# A nanobody on the surface of a bacterial DUF4437 protein

The surface this nanobody covers lies mostly near the N-terminus of its target, a bacterial DUF4437 domain-containing protein. Strands offer a patch of hydrophobic side chains, and the loops around it add acidic groups and exposed backbone.

The target sequence: MKRVVAHTRELEWVDGPYPGVKMKVFPSDIESGTYTILLDVPPGARLEQHDEPLNEVFYILSGTVTIEGKACTEGTYYFTPAGMSHGPFETQEGCLILVTKFSR

The starting nanobody: QVQLQESGGGLVQPGGSLRLSCAASGFTVSRALNGWFRQAPGKEREFVAASIEILGATNYADSVKGRFTISTDNAKNTVYLQMNSLNSGDTAVYYCAANKGYELKYRDSEPYDYWGQGTQVTVSS

Predicted complex (target, then binder):
């Protein structure tokens, strides 16, 4: 495993699995099993989620996302254990989310 | 230990479709950076597509976006490149490549540690 220091300006926006959603992928060591991405979720987006194969943390950096009917704003920490179903996620105004996925 | 083997190349008519396969061993494709590159005669190798399956992340060269799709079959540990609406500019040897870590410059060939031997795609009437 290696120490990683990366600023988002060094990363490129790439397409994600949801229409209109873009992401920046931080460098990671595959052996760590840890993945961190920055999600840019456009206004009106709906993210359909099923079971997560990895533990997953969402941290809301800006905007609002509704998760299973509950509004989550800037500063919200949302953790889903591997194998637990969650979603849908919706945003009217758009949001920026830091997402970390990790295995046990 | 790590091996990548391309297959599925061949001769196809303009406007046709072809699916390339990249069978991998020695790592799990769904947890890696996987890329496709191509090299036409007399030209430098160029980026075609890349993905990180576990994240749902994809990126394509502008010249192929909308026509090509990178995907994986995790049960077979295989990466695919579906190529539609082929034209003569797509004629090249296609290489699959992998990096077991994620790199900032995945469009460049230098970050990729592992490469296949290549499969020829020829678009002709």
């Amino acid at each position: 495993m290696k120490r990683v220091v990366a600023h988002t300006r060094e990363l490129e926006w790439v397409d994600g699995p949801y229409p209109g959603v873009k992401m920046k992928v931080f460098p990671s060591d595959i052996e760590s099993g840890t993945y961190t991405i920055l999600l840019d979720v456009p206004p009106g987006a709906r993210l359909e989620q099923h079971d997560e194969p990895l533990n997953e943390v969402f941290y809301i950096l800006s905007g609002t996302v509704t998760i299973e009917g509950k509004a989550c704003t800037e500063g919200t920490y949302y953790f889903t254990p591997a194998g637990m179903s969650h979603g849908p996620f919706e945003t009217q105004e758009g949001c920026l989310i830091l997402v970390t996925k990790f295995s046990r | 230990q790590v091996q990548l083997q391309e297959s599925g190349g061949g001769l196809v008519q303009p406007g046709g479709s072809l699916r390339l396969s990249c069978a991998a061993s020695g790592f799990t494709v769904s947890r890696a950076l996987n890329g496709w590159f191509r090299q036409a005669p007399g030209k430098e190798r160029e980026f075609v597509a890349a993905s990180i399956e576990i994240l749902g992340a994809t990126n394509y060269a502008d010249s192929v976006k909308g026509r090509f799709t990178i995907s994986t079959d995790n049960a077979k540990n295989t990466v695919y490149l579906q190529m539609n609406s082929l034209n003569s500019g797509d004629t090249a040897v296609y290489y699959c490549a992998a990096n077991k870590g994620y790199e900032l410059k995945y469009r460049d060939s230098e970050p990729y540690d592992y490469w296949g031997q290549g499969t020829q795609v020829t678009v002709s009437s």

Residues are numbered sequentially along each chain, not by an antibody scheme. All structures and binding effects described here come from computational prediction, with no laboratory test behind them.

At the outset, the nanobody's CDR2 loop lies against the target's Val25, Tyr35, Ile37 and Leu54 and pairs with the backbone of Asp15. CDR3 runs along the target's Pro27, Ser28 and Ile30 and also reaches Glu12 and Val14. In each round, a script mutates the best design so far, called the reference, and the variant is compared with it.

## Where CDR2 and CDR3 meet the target

Round 1 makes A57N in CDR2, where alanine lightly touches the target's Val14, Asp15, Met23 and Val25. The predicted effect is strongly negative. No reliable pose emerges, so any explanation is tentative, but this largely hydrophobic spot may have little room for a bigger side chain.

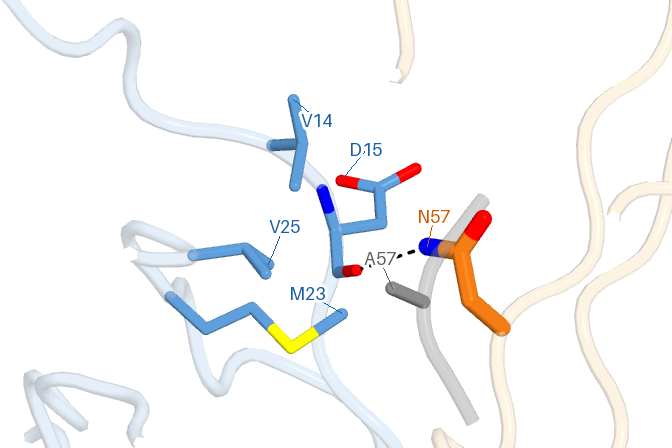
A57N beside target Val14, Asp15, Met23 and Val25, with the old side chain gray, the new one orange and the target blue, as in all close-ups. Dashes in these pictures mark polar contacts in a single prediction; the description keeps to bonds found in a majority of the models.

Round 2 combines G56K, T58N and L104I. In CDR2, Gly56 grazes target residues Asp15 to Pro17 and Thr58 makes the backbone hydrogen bond to Asp15, while CDR3's Leu104 rests on target Pro27. The variant ranks worse. Lys56 adds little, Asn58 loses the backbone bond, and Ile104 shifts to target Val25. The broken pairing is a plausible cost, though no mutation is tested alone.

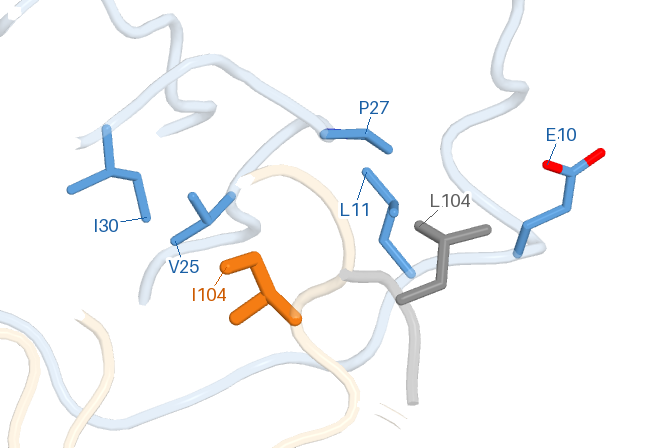
L104I with target Leu11, Val25 and Pro27.

Round 3 brings I54R, K100L and G101Y. CDR2's Ile54 sits against target Tyr35 and Leu54. In CDR3, Lys100 touches target Ile30 and bonds to its backbone, and Gly101 skims Ser28 and Ile30. The modelled interaction gets weaker. Tyr101 spreads over target Lys2 and Pro27 to Asp29, and Leu100 adds a backbone bond to Glu31. However, Arg54 leaves target Leu54 and Tyr106 leaves Val14, so lost hydrophobic contact may outweigh the gains.

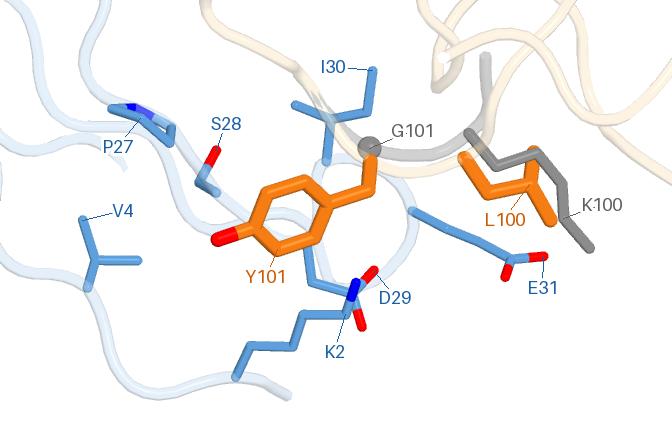
G101Y and K100L with target Lys2, Pro27, Ser28, Asp29, Ile30 and Glu31.

## The loop around target Ser28 and the Glu12 edge

Round 4 pairs R31H with Y102W. CDR1's Arg31 lies loosely near target Ile30, Tyr35 and Leu54, while CDR3's Tyr102 rests on Ser28 and pairs with its backbone. The change is predicted to be highly deleterious. The complex cannot be modelled with confidence, leaving it unclear whether the bulkier ring or the shorter histidine is responsible.

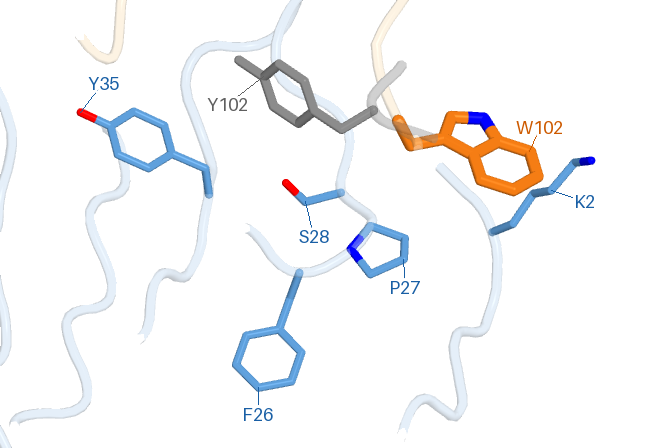
Y102W near target Phe26, Pro27, Ser28 and Tyr35.

In round 5 the mutations are I52L, Y102K and R107P. CDR2's Ile52 just reaches target Val25, Tyr102 holds Ser28, and CDR3's Arg107 forms a salt bridge with Glu12. This variant is far inferior by the score, again without a dependable pose. Removing an aromatic ring and constraining the loop with proline could each be disruptive.

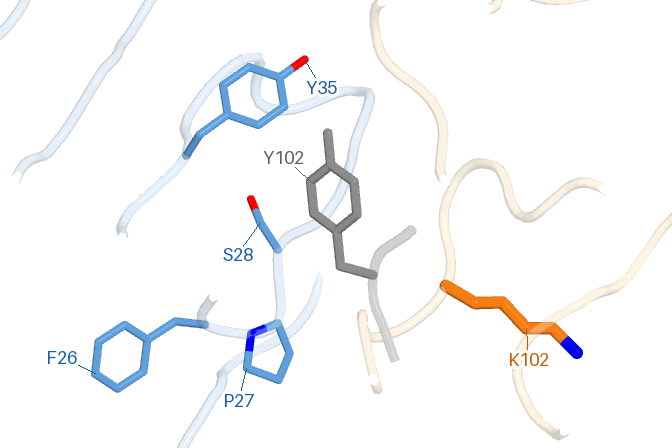
Y102K, with the variant laid onto the earlier design's pose, beside target Phe26, Pro27, Ser28 and Tyr35.

Round 6 changes CDR3 with K100T, G101S and Y106W. Lys100 holds target Ile30, Gly101 makes only glancing contact, and Tyr106 touches Val14 while hydrogen bonding to Glu12. The predicted effect is positive, and all three mutations enter the reference. Trp106 spans target Val14 and Val25, whereas Thr100 and Ser101 touch the target only lightly. The binder's Asn59 now bonds to Glu12, and Arg107 loses its salt bridge. The broader ring probably covers the valines better, although the credit cannot be divided.

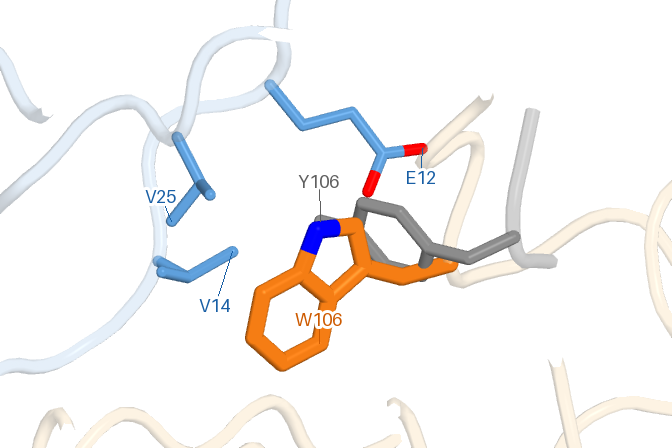
Y106W with target Glu12, Val14 and Val25.

Round 7 tries R31H and L33V in CDR1. In this reference, Arg31 has a backbone hydrogen bond with target Tyr35, and Leu33 has no lasting target contact. The design ranks worse. His31 lies against Ile30 and Tyr35 without that bond, and Val33 stays off the target. The missing bond may matter, as may altered packing within the nanobody.

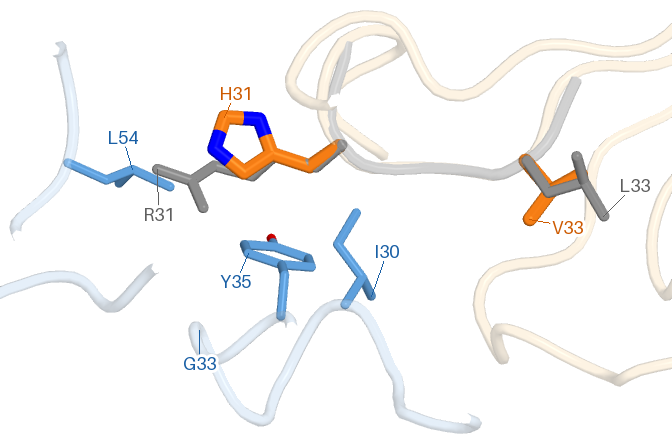
R31H and L33V with target Ile30, Tyr35 and Leu54.

Round 8 tests R107L alone, replacing an arginine that leans on target Glu12. The modelled interaction weakens. Leucine still touches Glu12, but the bond from the binder's Asn59 to that glutamate disappears. A positive, polar neighbor seems to suit this acidic edge even without a salt bridge.

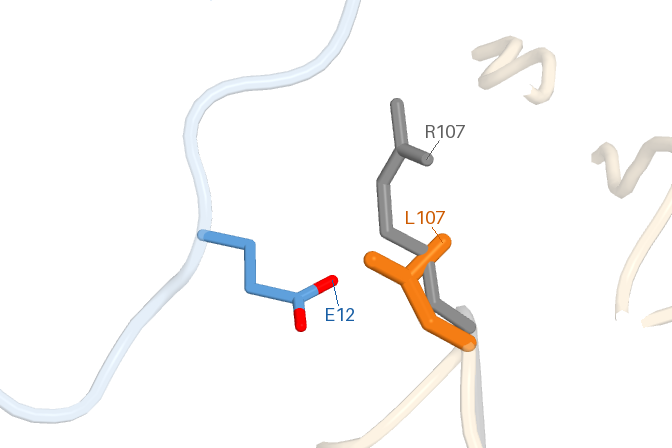
R107L beside target Glu12.

Round 9 makes S101Y, Y102F and W106Y. Ser101 brushes target Ser28 and Ile30, Tyr102 contacts Lys2, Val4, Pro27 and Ser28, and Trp106 covers both Val14 and Val25. The predicted effect is sharply negative. Tyr101 settles on Ser28 and Asp29. Phe102 keeps the backbone bond to Ser28 but moves to Val25 and Ile30, and Tyr106 retains only Val14. Giving up the target's N-terminus and part of the valine contact together could explain the drop.

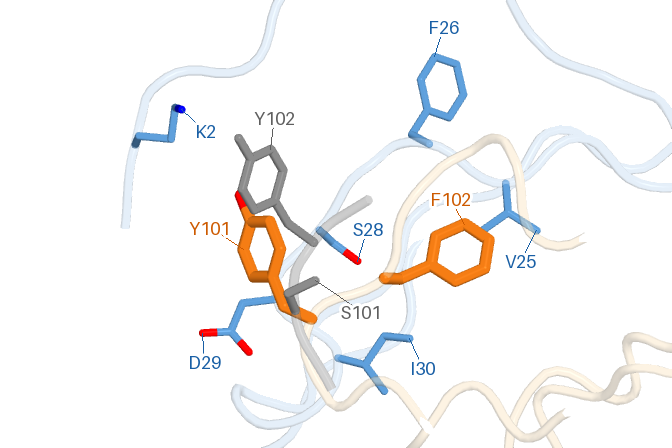
Y102F and S101Y, with the old binder laid onto the new pose, near target Lys2, Val25, Ser28, Asp29 and Ile30.

Round 10 introduces N99T and E103Y in CDR3. Asn99 makes no persistent target contact, and Glu103 only grazes target Pro27. The variant is superior by the score and becomes the reference. Thr99 also stays clear of the target, while Tyr103 lightly touches Val25, Pro27 and Ser28. These contacts explain little, but removing a negative charge near target Asp29 or changing the loop's preferred shape might help.

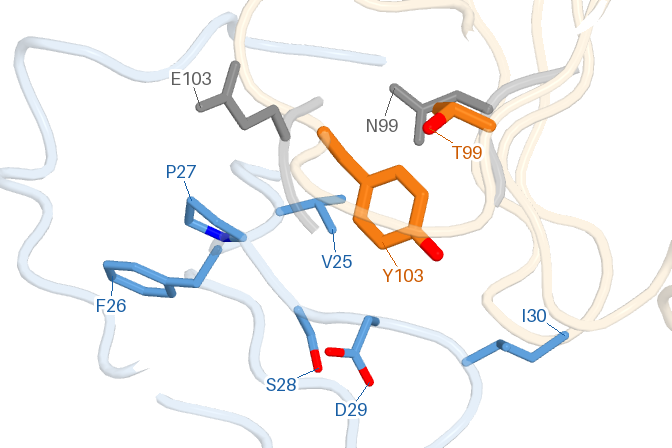
E103Y and N99T with the target stretch from Val25 to Ile30.

Round 11 combines T28V, N59D and R107E. CDR1's Thr28 brushes target Ile30, CDR2's Asn59 rests on Val14, and Arg107 lies at the edge of Glu12. The set is predicted to be deleterious. Val28 falls out of contact, and both Asp59 and Glu107 place negative charge near target Glu12, making repulsion a likely cause.

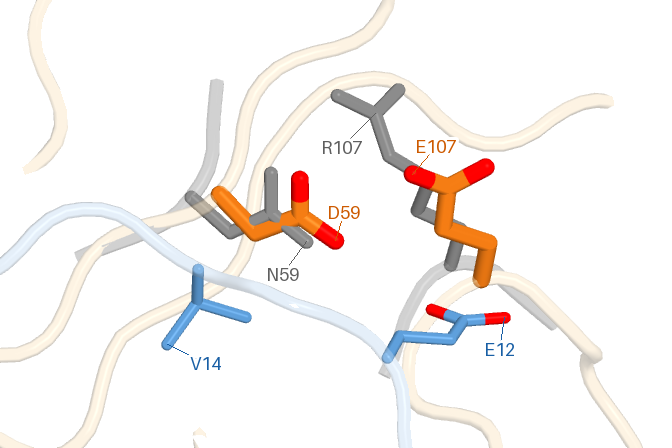
N59D and R107E with target Glu12 and Val14.

## The Tyr35 patch and the flanks of the site

Round 12 makes R31T and L55R. Arg31 touches target Ile30 and has its backbone bond with Tyr35, while CDR2's Leu55 nestles against Val25, Tyr35 and Lys101. The design ranks far worse. Arg55 gains a hydrogen bond to Tyr35 and a salt bridge to target Glu56, but leaves Val25 and approaches the like charge of Lys101. Thr31 loses the Tyr35 bond, and CDR3 loses its backbone pairing with Ser28 and Ile30. The new polar contacts apparently cannot offset this rearrangement.

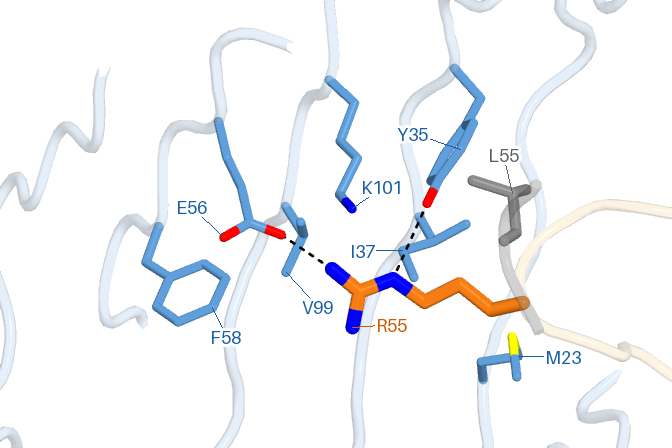
L55R among target Met23, Tyr35, Ile37, Glu56 and Lys101.

Round 13 tests P111E, at a CDR3 position with no regular target contact. It is predicted to be beneficial, and Glu111 joins the reference. The glutamate does not engage the target either, but the binder's Tyr102 gains a hydrogen bond to target Asp29. The effect is presumably indirect, perhaps because removing proline lets the loop settle differently.

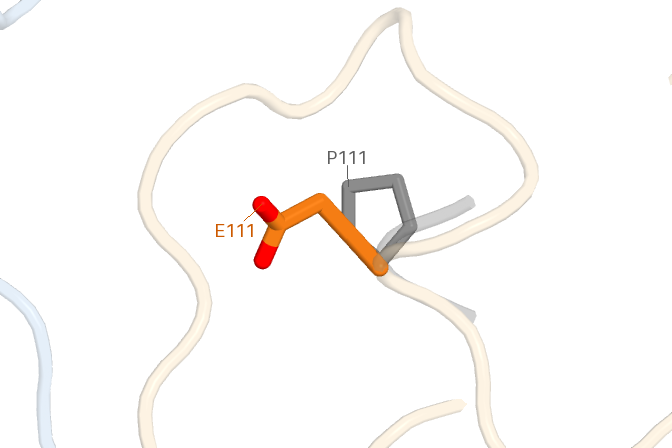
P111E, with no target residue close enough to be drawn.

Round 14 pairs R31L with G56H. Arg31 contacts target Ile30 and Tyr35, and Gly56 skims Asp15 to Pro17. The variant is inferior by the score. Leu31 keeps Ile30 but drops the Tyr35 bond, and His56 leans on Pro17. Farther away, the binder's Tyr102 loses target Met1 and its bond to Asp29, suggesting that one or both mutations shift how the nanobody sits.

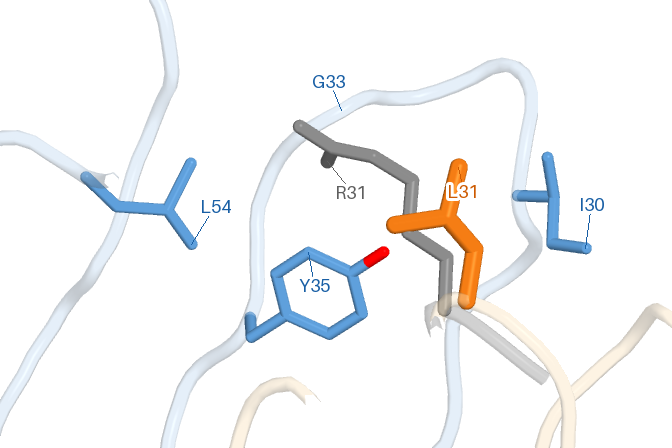
R31L with target Ile30, Tyr35 and Leu54.

Round 15 makes the single mutation L55N, where leucine lies against target Val25, Tyr35 and Lys101. The modelled interaction becomes much weaker. Asn55 touches Met23 and Tyr35 but not Val25, while the binder's Arg31 leaves Ile30 and Tyr35 and its Ile54 leaves target Leu54. As with arginine, a polar side chain seems a poor substitute on this hydrophobic patch.

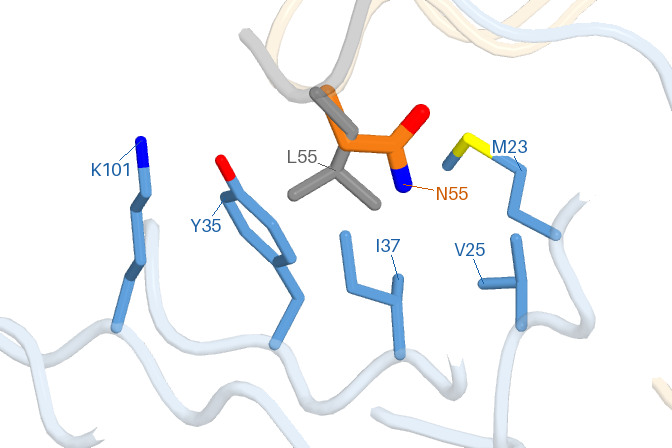
L55N with target Met23, Val25, Tyr35, Ile37 and Lys101.

## The target's N-terminus and the Val14–Met23 surface

Round 16 applies T100L, S101Y and Y102F. Thr100 holds target Ile30 through packing and a backbone bond, and Ser101 touches Asp29. Tyr102 contacts Met1, Lys2 and Val4 and hydrogen bonds to Asp29 and the backbones of Lys2 and Ser28. The predicted effect is negative. Leu100 preserves the Ile30 contacts and Tyr101 adds Ser28, but Phe102 moves toward Val25 and Tyr35, keeping only the Ser28 bond. The tyrosine hydroxyl may anchor the ring by the N-terminus, though Y102F comes with S101Y both here and in round 9.

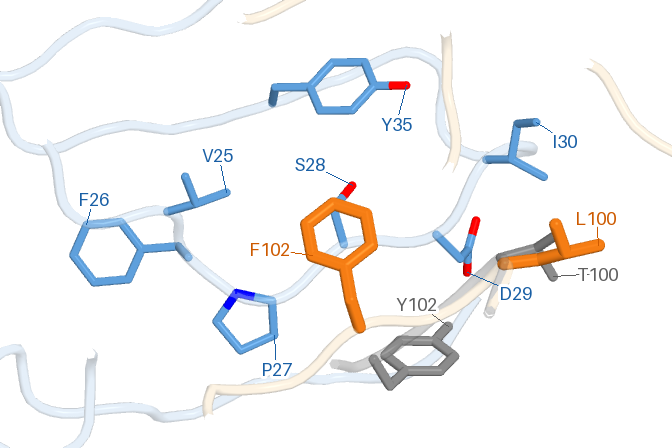
Y102F and T100L with target Val25 to Ile30 and Tyr35.

Round 17 combines A57F, Y103R and W106Y. Ala57 lightly meets target Val14, Asp15 and Met23, Tyr103 rests on Ser28, and Trp106 spans Val14 and Val25. The result ranks much worse. Phe57 presses on Val14 and Met23, Arg103 only grazes Pro27, and Tyr106 trades the valines for a bond to Glu12. The binder's Thr58 loses its backbone pairing with Asp15, hinting that the phenyl ring props CDR2 away.

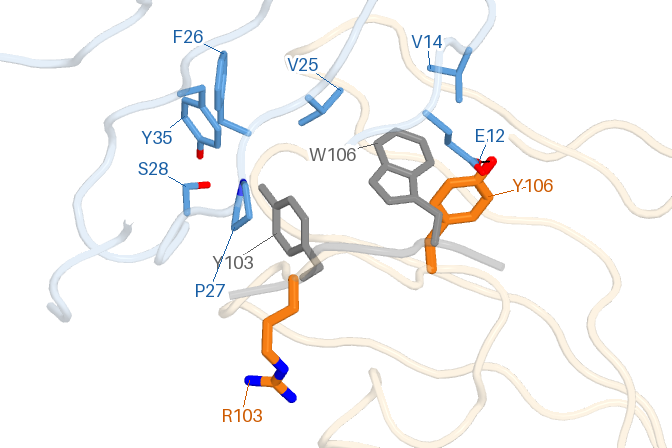
W106Y and Y103R with target Glu12, Val14, Val25, Pro27 and Ser28.

Round 18 tries A57V alone, again replacing the alanine that brushes target Val14, Asp15 and Met23. The mutation is predicted to be strongly deleterious. Valine contacts Val14, Met23 and Val25, while the binder's Tyr102 loses its bond to Asp29. Those contacts hardly account for so large a drop, but asparagine, phenylalanine and valine are all bigger than alanine, which points to limited space.

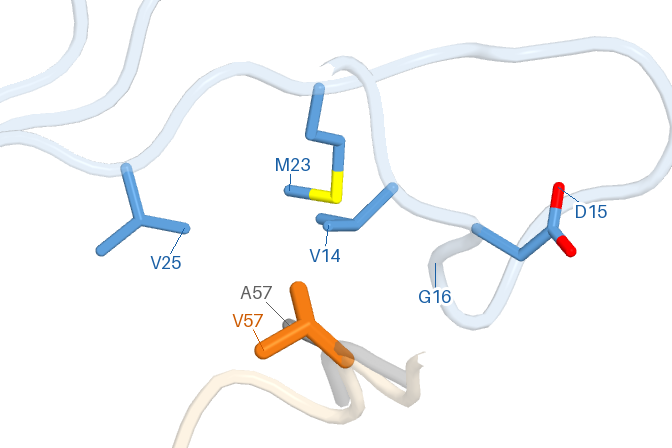
A57V with target Val14, Asp15, Met23 and Val25.

## What this surface asks of a binder

The best design is the reference from round 13, carrying N99T, K100T, G101S, E103Y, Y106W and P111E. It ranks far better than the start, and its interface is predicted with confidence.

Its sequence: QVQLQESGGGLVQPGGSLRLSCAASGFTVSRALNGWFRQAPGKEREFVAASIEILGATNYADSVKGRFTISTDNAKNTVYLQMNSLNSGDTAVYYCAATTSYYLKWRDSEEYDYWGQGTQVTVSS

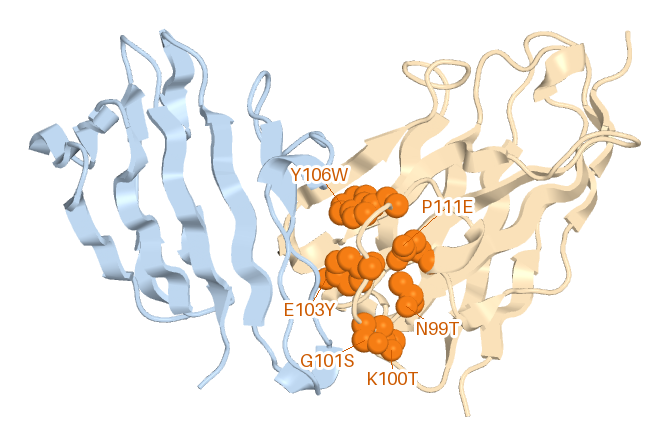
The final complex, with the target pale blue, the binder pale orange and side chains that differ from the start as orange spheres.

The predictions favor hydrophobic cover for the target's strands: Leu55 on Val25 and Tyr35, Ile54 on Tyr35 and target Leu54, and Trp106 across Val14 and Val25. Beside them, binder position 57 does best as a small alanine. The single mutations at 55 and 57 give particularly clear evidence, while support for most other positions comes from combined changes.

Around that patch, the models favor backbone pairing of binder Thr58 with target Asp15, Thr100 with Ile30, and Tyr102 with Ser28. Tyrosine suits position 102, where it also reaches the target's N-terminus and Asp29, and Arg31 holds Ile30 and Tyr35. Near target Glu12, neutral polar Asn59 and positive Arg107 are preferred. Away from the contacts, glutamate is favored over proline at binder position 111.

The predictions argue against extra bulk at binder position 57, polar or charged side chains at 55, acidic groups facing Glu12, and new contacts that come at the cost of the backbone pairing.